# Mutating a minibinder against an alpha-L-arabinofuranosidase C-terminal domain-containing protein

The target was an alpha-L-arabinofuranosidase C-terminal domain-containing protein from Herpetosiphon.

Target sequence: MANVTVQPNDARRNSNGLNATDGGTAVSSSDTYFIPNNGRVVLLVTSTPGCTVTVQTPNSVDGLAVTDLTASVGATKQHVIGPFPTTVYNQADGTIQVTFSAAATLYAVRV

Starting binder sequence: SDDEEEEEAIERVIRRVGEELGVEAEESFRSLERWLRRMGFSRREIVRFFERLAEILKQTGIKTFILADAS

Computed backbone of the complex, before any changes:
């Protein structure tokens, strides 16, 4: 059980394009992931068994609590999740907090 | 004008996505365009983002996606 920081790849600065197949991070349902977020980050997620991706929403909107984001990634499907407005999703340290209900591959991209 | 050129560039990328990756990917990019405009992204930013994202999807074999509604 660990808190893991995943740096997004900056798509605008990669002159050869991105290799998301080899550049992804294997993620575990036992760990919690933190991704630096400037409001322009998306998550590419694949999961062979399928999984639910949960992104915490620590901030209120108009004084009301916002329900955490949940996104279902179907078995054999690939999903792009995001972007994440900073006013809703950012932790105090400028990251978004993400968990996965099963094994998956995560490739975080800043666009 | 620059605005017309940027709108045409967005449409070209979306059509290319449909041709190369399929109609589900094309529909996903159209949904993503609407979301990015709502979030305040400029046309130029959307073109650049779409060109990069389409290249990522082609390289990874990702053909469809679902956008998270963050609002």
């Amino acid at each position: 059980m660990a808190n893991v920081t995943v740096q997004p790849n900056d798509a605008r600065r990669n002159s050869n394009g991105l290799n998301a197949t080899d550049g992804g991070t294997a993620v575990s349902s036992s760990d919690t992931y933190f991704i630096p977020n400037n409001g322009r980050v998306v998550l590419l997620v694949t999961s062979t068994p399928g999984c639910t991706v949960t992104v915490q929403t620590p901030n209120s909107v108009d004084g009301l609590a916002v329900t955490d984001l949940t996104a279902s990634v179907g078995a054999t499907k690939q999903h792009v999740i995001g972007p994440f407005p900073t006013t809703v999703y950012n932790q105090a340290d400028g990251t978004i907090q993400v968990t996965f209900s099963a094994a998956a591959t995560l490739y975080a991209v800043r666009v | 004008s620059d605005d017309e050129e940027e709108e045409e560039a967005i449409e070209r990328v979306i059509r290319r996505v449909g041709e190369e990756l399929g109609v589900e990917a094309e529909e996903s990019f159209r949904s993503l365009e609407r979301w990015l405009r709502r979030m305040g992204f400029s046309r130029r930013e959307i073109v650049r983002f779409f060109e990069r994202l389409a290249e990522i999807l082609k390289q990874t074999g990702i053909k469809t996606f679902i956008l998270a509604d963050a609002s």

All structures and binding effects described here were computed rather than measured.

## 1. T64H + A70P

With T64H in the binder's strand and A70P in the following loop, predicted binding was far stronger. The starting design had no reliable placement on the target. Now H64 lay against target H79 and formed a backbone hydrogen bond with target V80, while P70 grazed a patch including target V66 and Y89. Histidine may have helped align the strand and proline stiffened the tail, but their contributions could not be separated. This variant became the parent sequence.

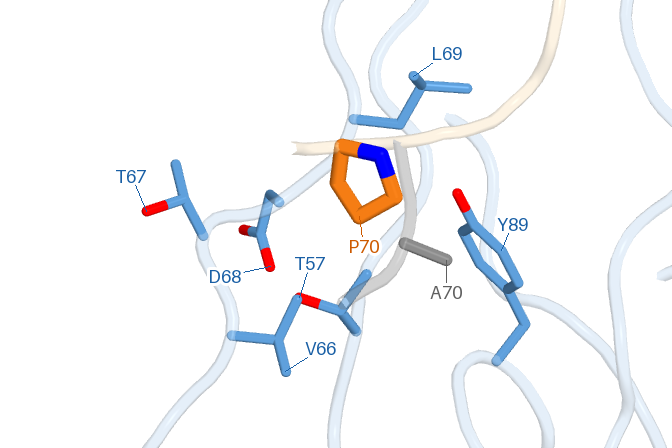
A70P near target T57, V66, L69 and Y89, with the old binder laid onto the new pose, the old side chain gray, the new one orange and target residues blue. Here and below, any dashes link polar atoms that lie close in one sampled model; the text follows the consensus of the predictions, so the two can differ.

## 2. A68I

The loop mutation A68I was strongly disfavored by the calculation. Binder A68 had nestled against target G82, F84 and Y89, its backbone hydrogen-bonded to Y89. With isoleucine, the binder could no longer be placed reliably, suggesting that a space suited to a methyl group could not take a branched chain.

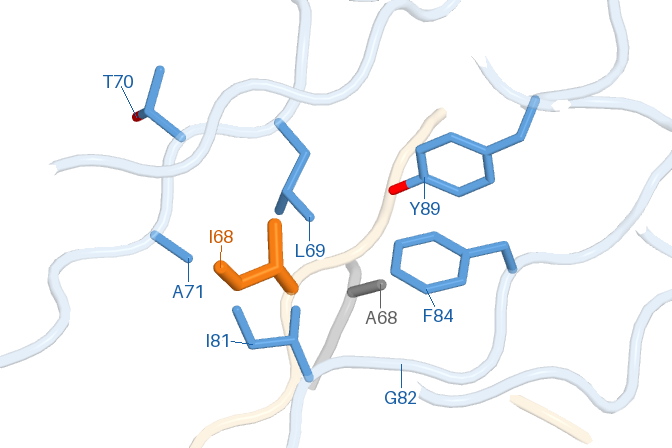
A68I laid onto the parent's pose, near target I81, G82, F84 and Y89.

## 3. I66M

I66M, in the binder's strand, came out far behind in the prediction. Isoleucine had touched target A71, H79 and I81; methionine kept only A71, along with the backbone hydrogen bonds to target V80 and G82. Binder H64 also lost target H79, although binder E45 gained a salt bridge to target R40 and binder P70 reached target V88. A long, flexible side chain may fit poorly across these paired strands.

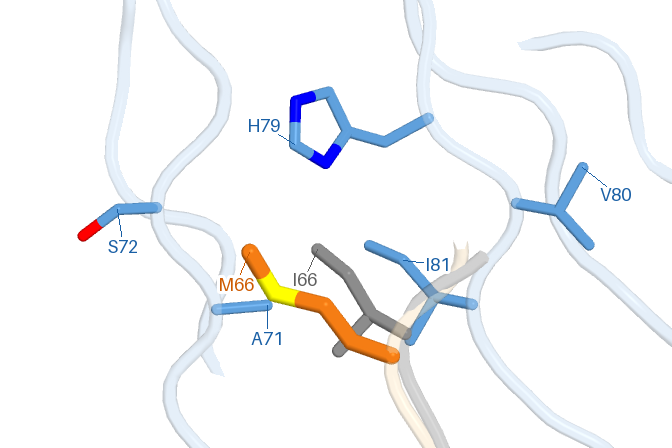
I66M beside target A71, H79 and I81.

## 4. L57Y

Predicted binding was much weaker with L57Y, in the binder's third helix. Leucine had brushed target V80, whereas tyrosine found no lasting partner. Elsewhere, binder I56 met target L44, and binder R48 approached the similarly charged target R40. The rigid ring may have been hard to accommodate without disturbing the helix.

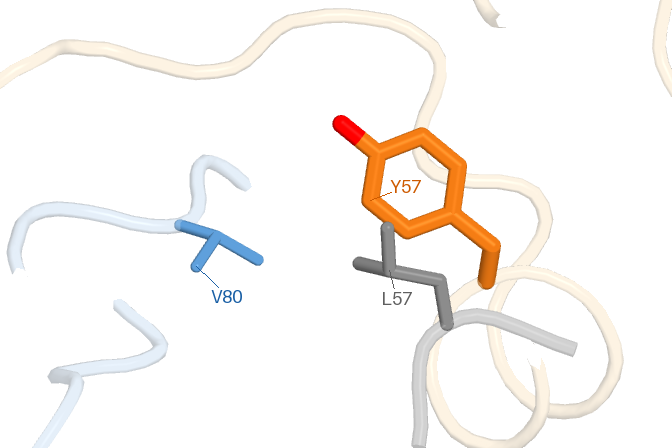
L57Y with target V80.

## 5. I56W

The calculation heavily disfavored I56W, one position earlier in that helix. Isoleucine had rested on target A11 and L18, and the tryptophan variant had no dependable binding mode. The indole was probably too bulky for this nonpolar patch.

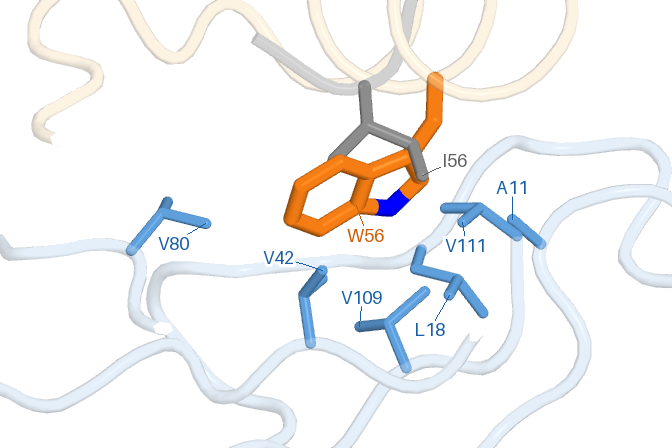
I56W among target A11, L18, V42 and V109.

## 6. F49W + F65Q

Combining F49W in the third helix with F65Q in the strand made predicted binding far weaker. Binder F49 had lain against target R40, P83 and V111, and binder F65 against target V80. Afterward no well-defined complex emerged. Enlarging the first ring could have caused crowding, and replacing the second with an amide could have cost hydrophobic contact, but neither mutation was tested alone.

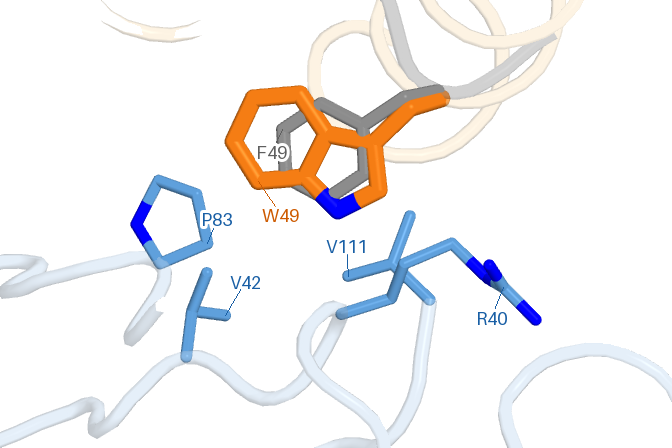
F49W laid onto the parent's pose, near target R40, V42, P83 and V111.

## 7. D69N

D69N, in the binder's tail, fell far behind the parent sequence in the prediction. Aspartate had only skimmed target L69 and Y89, and asparagine made no consistent contact. Binder W35 also lost its packing against target P83. These modest changes did not explain why removing the charge cost so much.

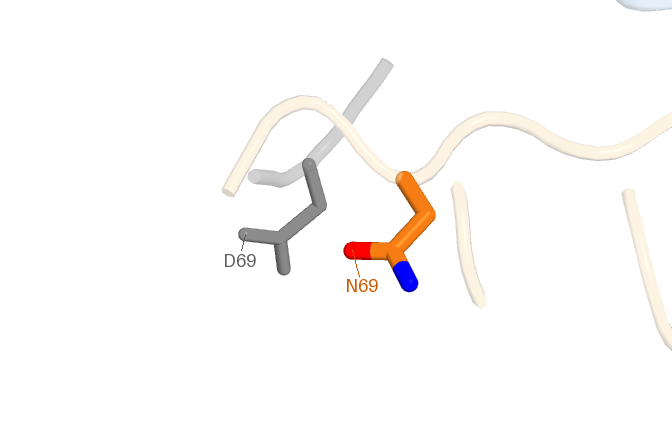
D69N with the old binder laid onto the new pose and no target residue near enough to draw.

## 8. L53A

Trimming the third helix's leucine with L53A sharply weakened predicted binding. Binder L53 had made only glancing contact with target V111, yet the alanine variant lacked a credible position on the target. The leucine may have supported the binder's own core, holding its neighbors in place for binding.

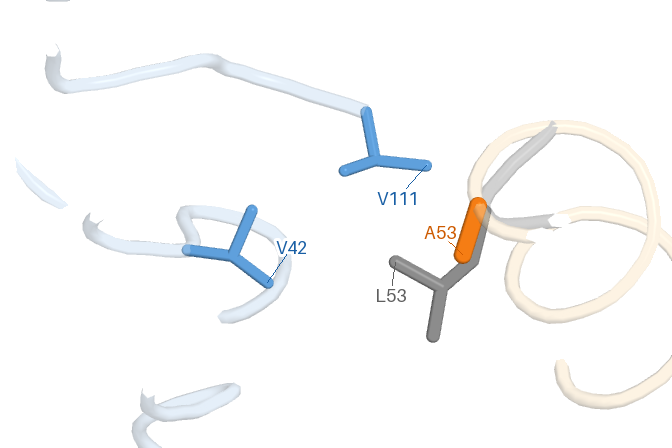
L53A laid onto the parent's pose, near target V42 and V111.

## 9. Q59F

Q59F, late in the third helix, was disfavored by the calculation. Glutamine had scarcely reached target L18, while phenylalanine pressed against both L18 and N19 of the target. Binder F41 also gained contact with target R40. The added contacts left the decline unexplained, though a hydrophobic ring may be unsuitable at the rim of the interface.

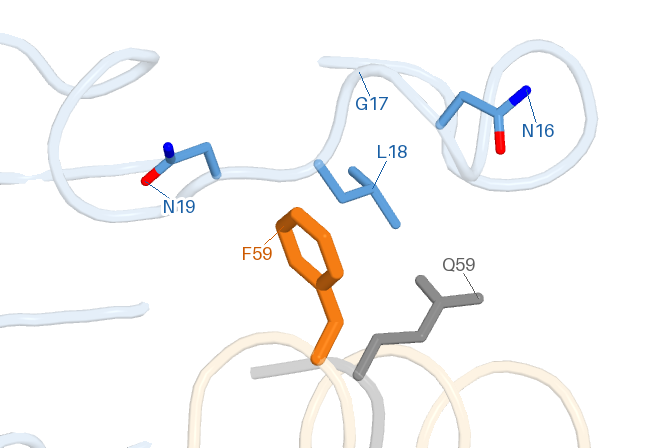
Q59F beside target N16, G17, L18 and N19.

## 10. I66K

The strand mutation I66K gave weaker predicted binding. Lysine retained the backbone hydrogen bonds and the packing against target A71 and I81, but lost target H79. Binder I56 and P70 picked up target L44 and V88, respectively. A long side chain again seemed a poor match, although it was unclear why charged lysine cost less than methionine.

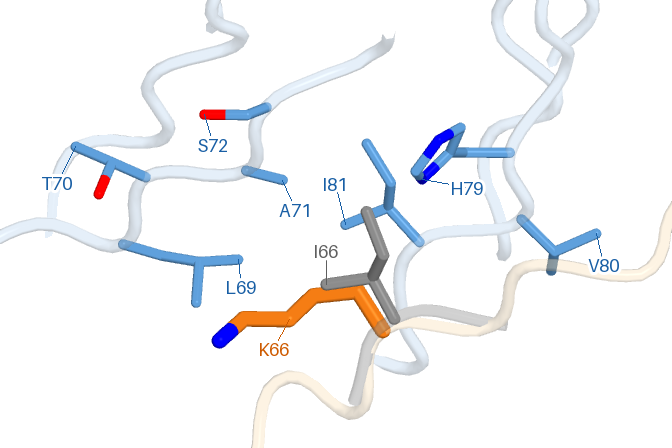
I66K near target A71, S72, H79 and I81.

## 11. L67Y + A68Y

The double mutation L67Y + A68Y, where the binder's strand meets its tail, came out far behind in the prediction. Position 67 remained marginal, grazing target V80, G82 and P83 instead of L69 and G82. Binder Y68 left the alanine's site for target L69 and A71. The binder shifted, separating its H64 from target H79 and V80 and its R52 from target V111. Crowding at position 68 was a plausible cause, but L67Y could have contributed.

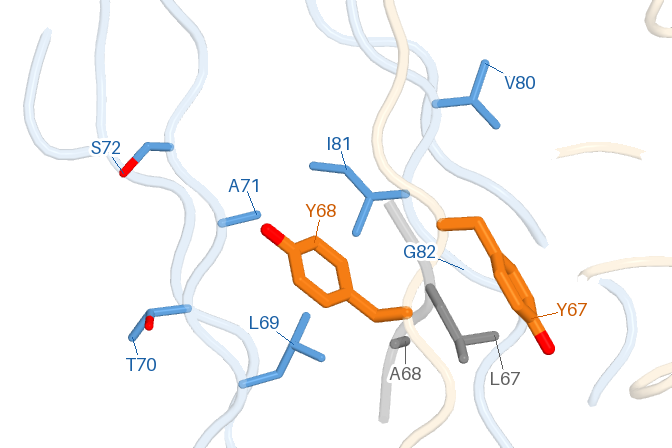
L67Y + A68Y near target L69, A71, V80 and G82.

## 12. L57M

Predicted binding was stronger with L57M in the third helix. Like leucine, methionine touched target V80 only lightly, but binder F65 now also reached target G82. A pliable nonpolar chain may have let the neighboring strand settle in a way that rigid tyrosine had not. L57M was carried forward into the parent sequence.

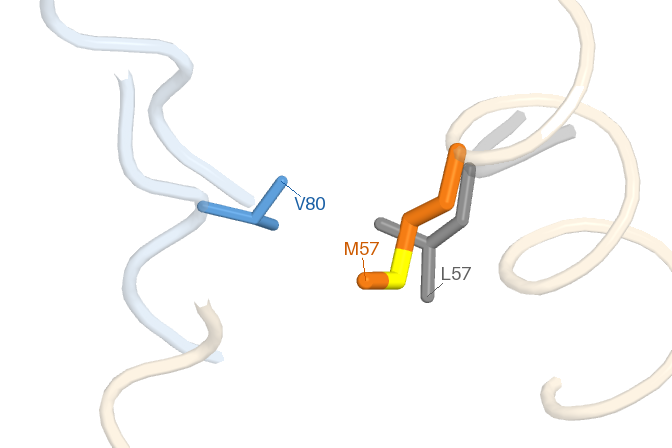
L57M with target V80.

## 13. I66V

I66V, in the strand, came out behind the new parent sequence in the prediction. Valine preserved the contacts with target A71, H79 and I81 and the backbone pairing, and binder R52 moved away from the like charge of target R40. Nothing in these contacts accounted for the loss; the shorter chain may simply have filled the site less well.

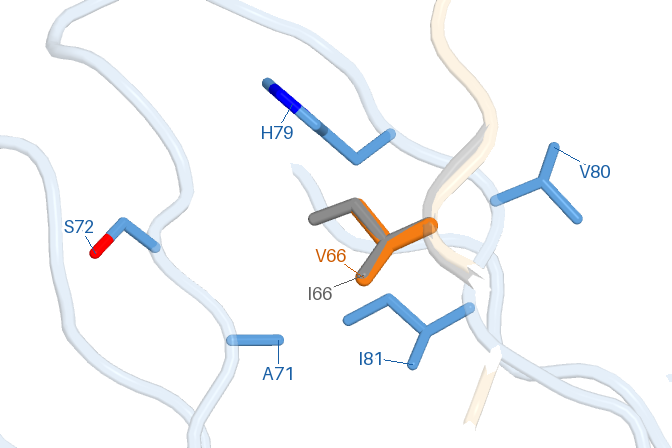
I66V beside target A71, H79 and I81.

## 14. I66N

With I66N, predicted binding was essentially unchanged. Asparagine kept isoleucine's packing partners and backbone bonds and added a hydrogen bond to target H79, while binder R52 again drew away from target R40. The new bond may have offset the loss of hydrophobic surface in a side chain of similar length. The parent sequence retained I66.

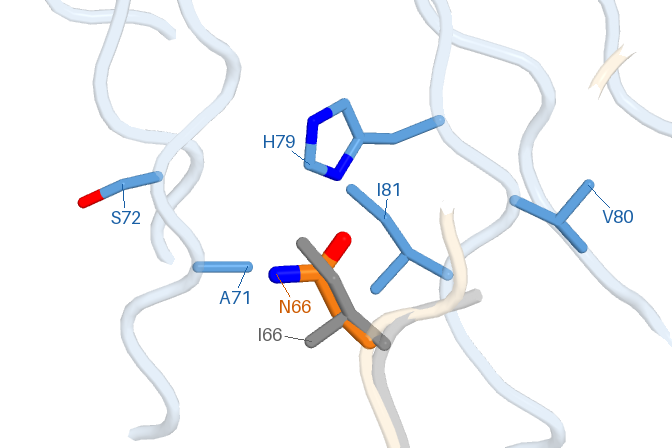
I66N near target A71, H79 and I81.

## 15. L32Y + F65L

The calculation strongly disfavored L32Y + F65L, in the second helix and the strand. Binder L32 had brushed target G82 and P83; tyrosine lay against P83 and hydrogen-bonded to its backbone. Binder L65 kept target V80 but lost the phenylalanine's contact with target G82. Either added bulk at position 32 or reduced coverage at position 65 could have outweighed the new bond.

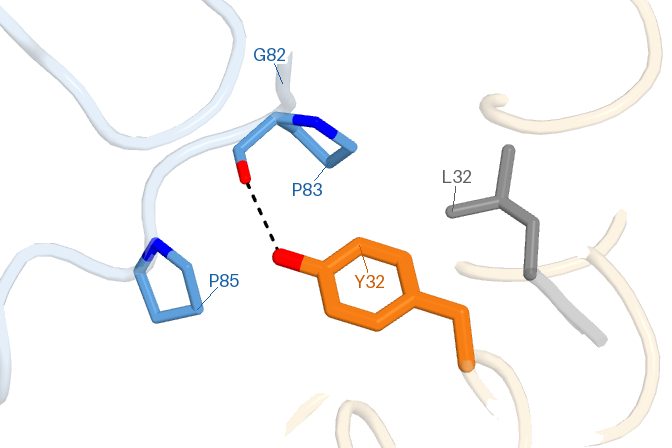
L32Y beside target G82, P83 and P85.

## 16. I66M

Tried again with M57 present, I66M gave much weaker predicted binding. This time methionine held all of isoleucine's contacts and also reached target S72. Lost packing therefore could not be the general explanation for its poor showing. The shape of the longer chain, or the cost of ordering it, seemed more likely.

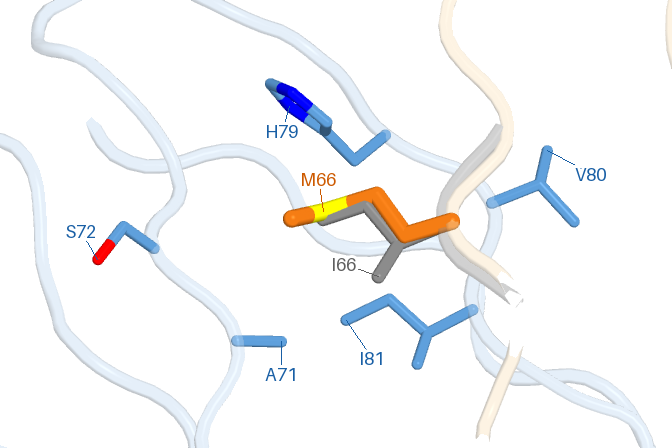
I66M near target A71, S72, H79 and I81.

## 17. A68F

The loop variant A68F finished far behind in the prediction. Alanine's fit against target G82, F84 and Y89 gave way to a complex with no trustworthy arrangement. Together with A68I, this single mutation suggested that the site had no room for a large side chain, whether aliphatic or aromatic.

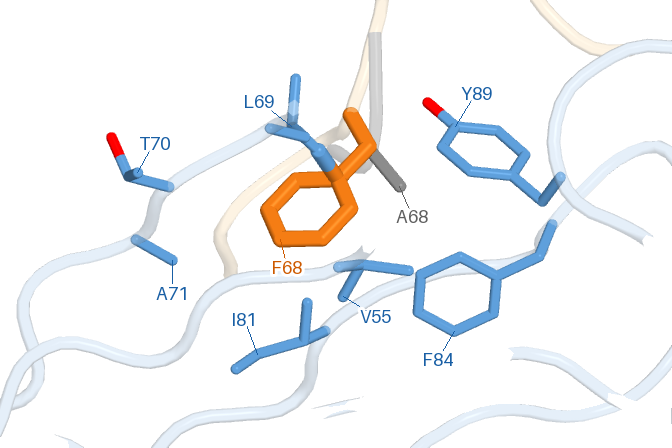
A68F among target L69, I81, F84 and Y89.

## 18. W35L

W35L, in the binder's second helix, was favored by the calculation. Tryptophan had covered target P83 and P85, and leucine kept only P83. However, binder M39, F41 and M57 gained packing against target G39, R40 and V80, respectively, while binder P70 lost target T57 and V66. The smaller side chain may have allowed the helices to sit closer to the target. This variant became the parent sequence.

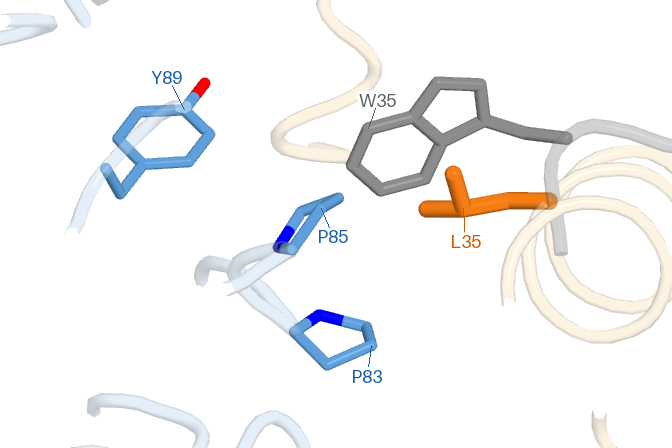
W35L beside target P83, P85 and Y89.

## 19. I62L + A68N

Predicted binding was far weaker for I62L + A68N, in the loops flanking the strand. Binder I62 had touched target L44, Q78, H79 and V80; leucine kept only Q78. Binder N68 abandoned the alanine's site for the one position 66 had occupied, lying against target A71 and I81 and hydrogen-bonding to target H79, V80 and G82.

As the binder shifted, its L36 and M39 replaced L32 on target P83, and its F49 left target R40 while its E45 formed a salt bridge there. The strand appeared to have slipped out of register, though neither mutation could be blamed alone.

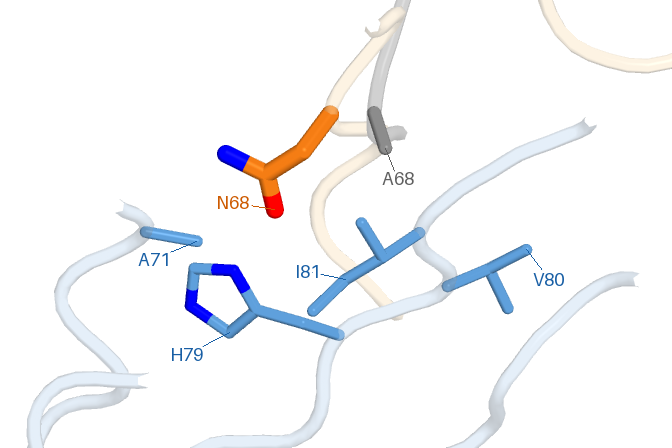
A68N near target A71, H79, V80 and I81, with the old binder laid onto the new pose.

## The resulting design and the target's preferences

The best design was variant 18, carrying W35L + L57M + T64H + A70P, with far stronger predicted binding than the starting design.

Final binder sequence: SDDEEEEEAIERVIRRVGEELGVEAEESFRSLERLLRRMGFSRREIVRFFERLAEIMKQTGIKHFILADPS

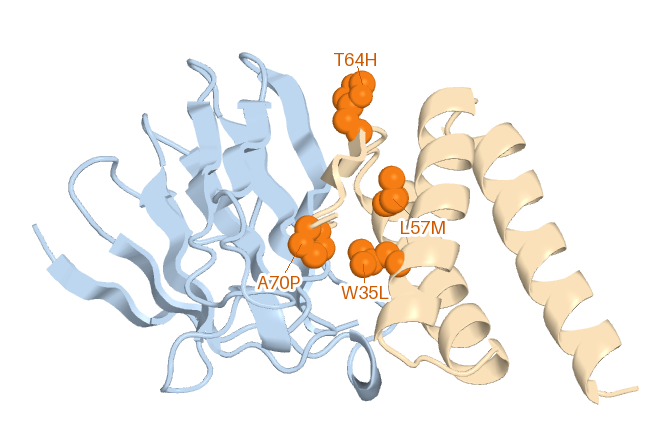
The final complex, with the target pale blue, the binder pale orange and side chains that differ from the start as orange spheres.

The predictions favored a binder strand paired with target V80 and G82 through the backbones of binder residues 64 and 66. Binder H64, introduced together with P70, lay against target H79, while binder I62 and F65 supplied hydrophobic packing around target V80. Position 66 did best with medium-length isoleucine or asparagine; valine and lysine fared worse, and methionine much worse. At position 68, facing target G82, F84 and Y89, small alanine was preferred to every replacement tried.

On the binder's helices, the calculation favored mostly moderate nonpolar side chains: L32 and L35 against target P83, I56 against target L18, and flexible M57 against target V80. The binder's aromatic F49 spanned target R40, P83 and V111. The predictions argued against large rings at binder positions 35, 56, 57, 59 and 68, and against trimming L53 or neutralizing D69, despite their sparse contacts. Overall, they favored side chains sized to their sites and a strand kept in register over additional contacts alone.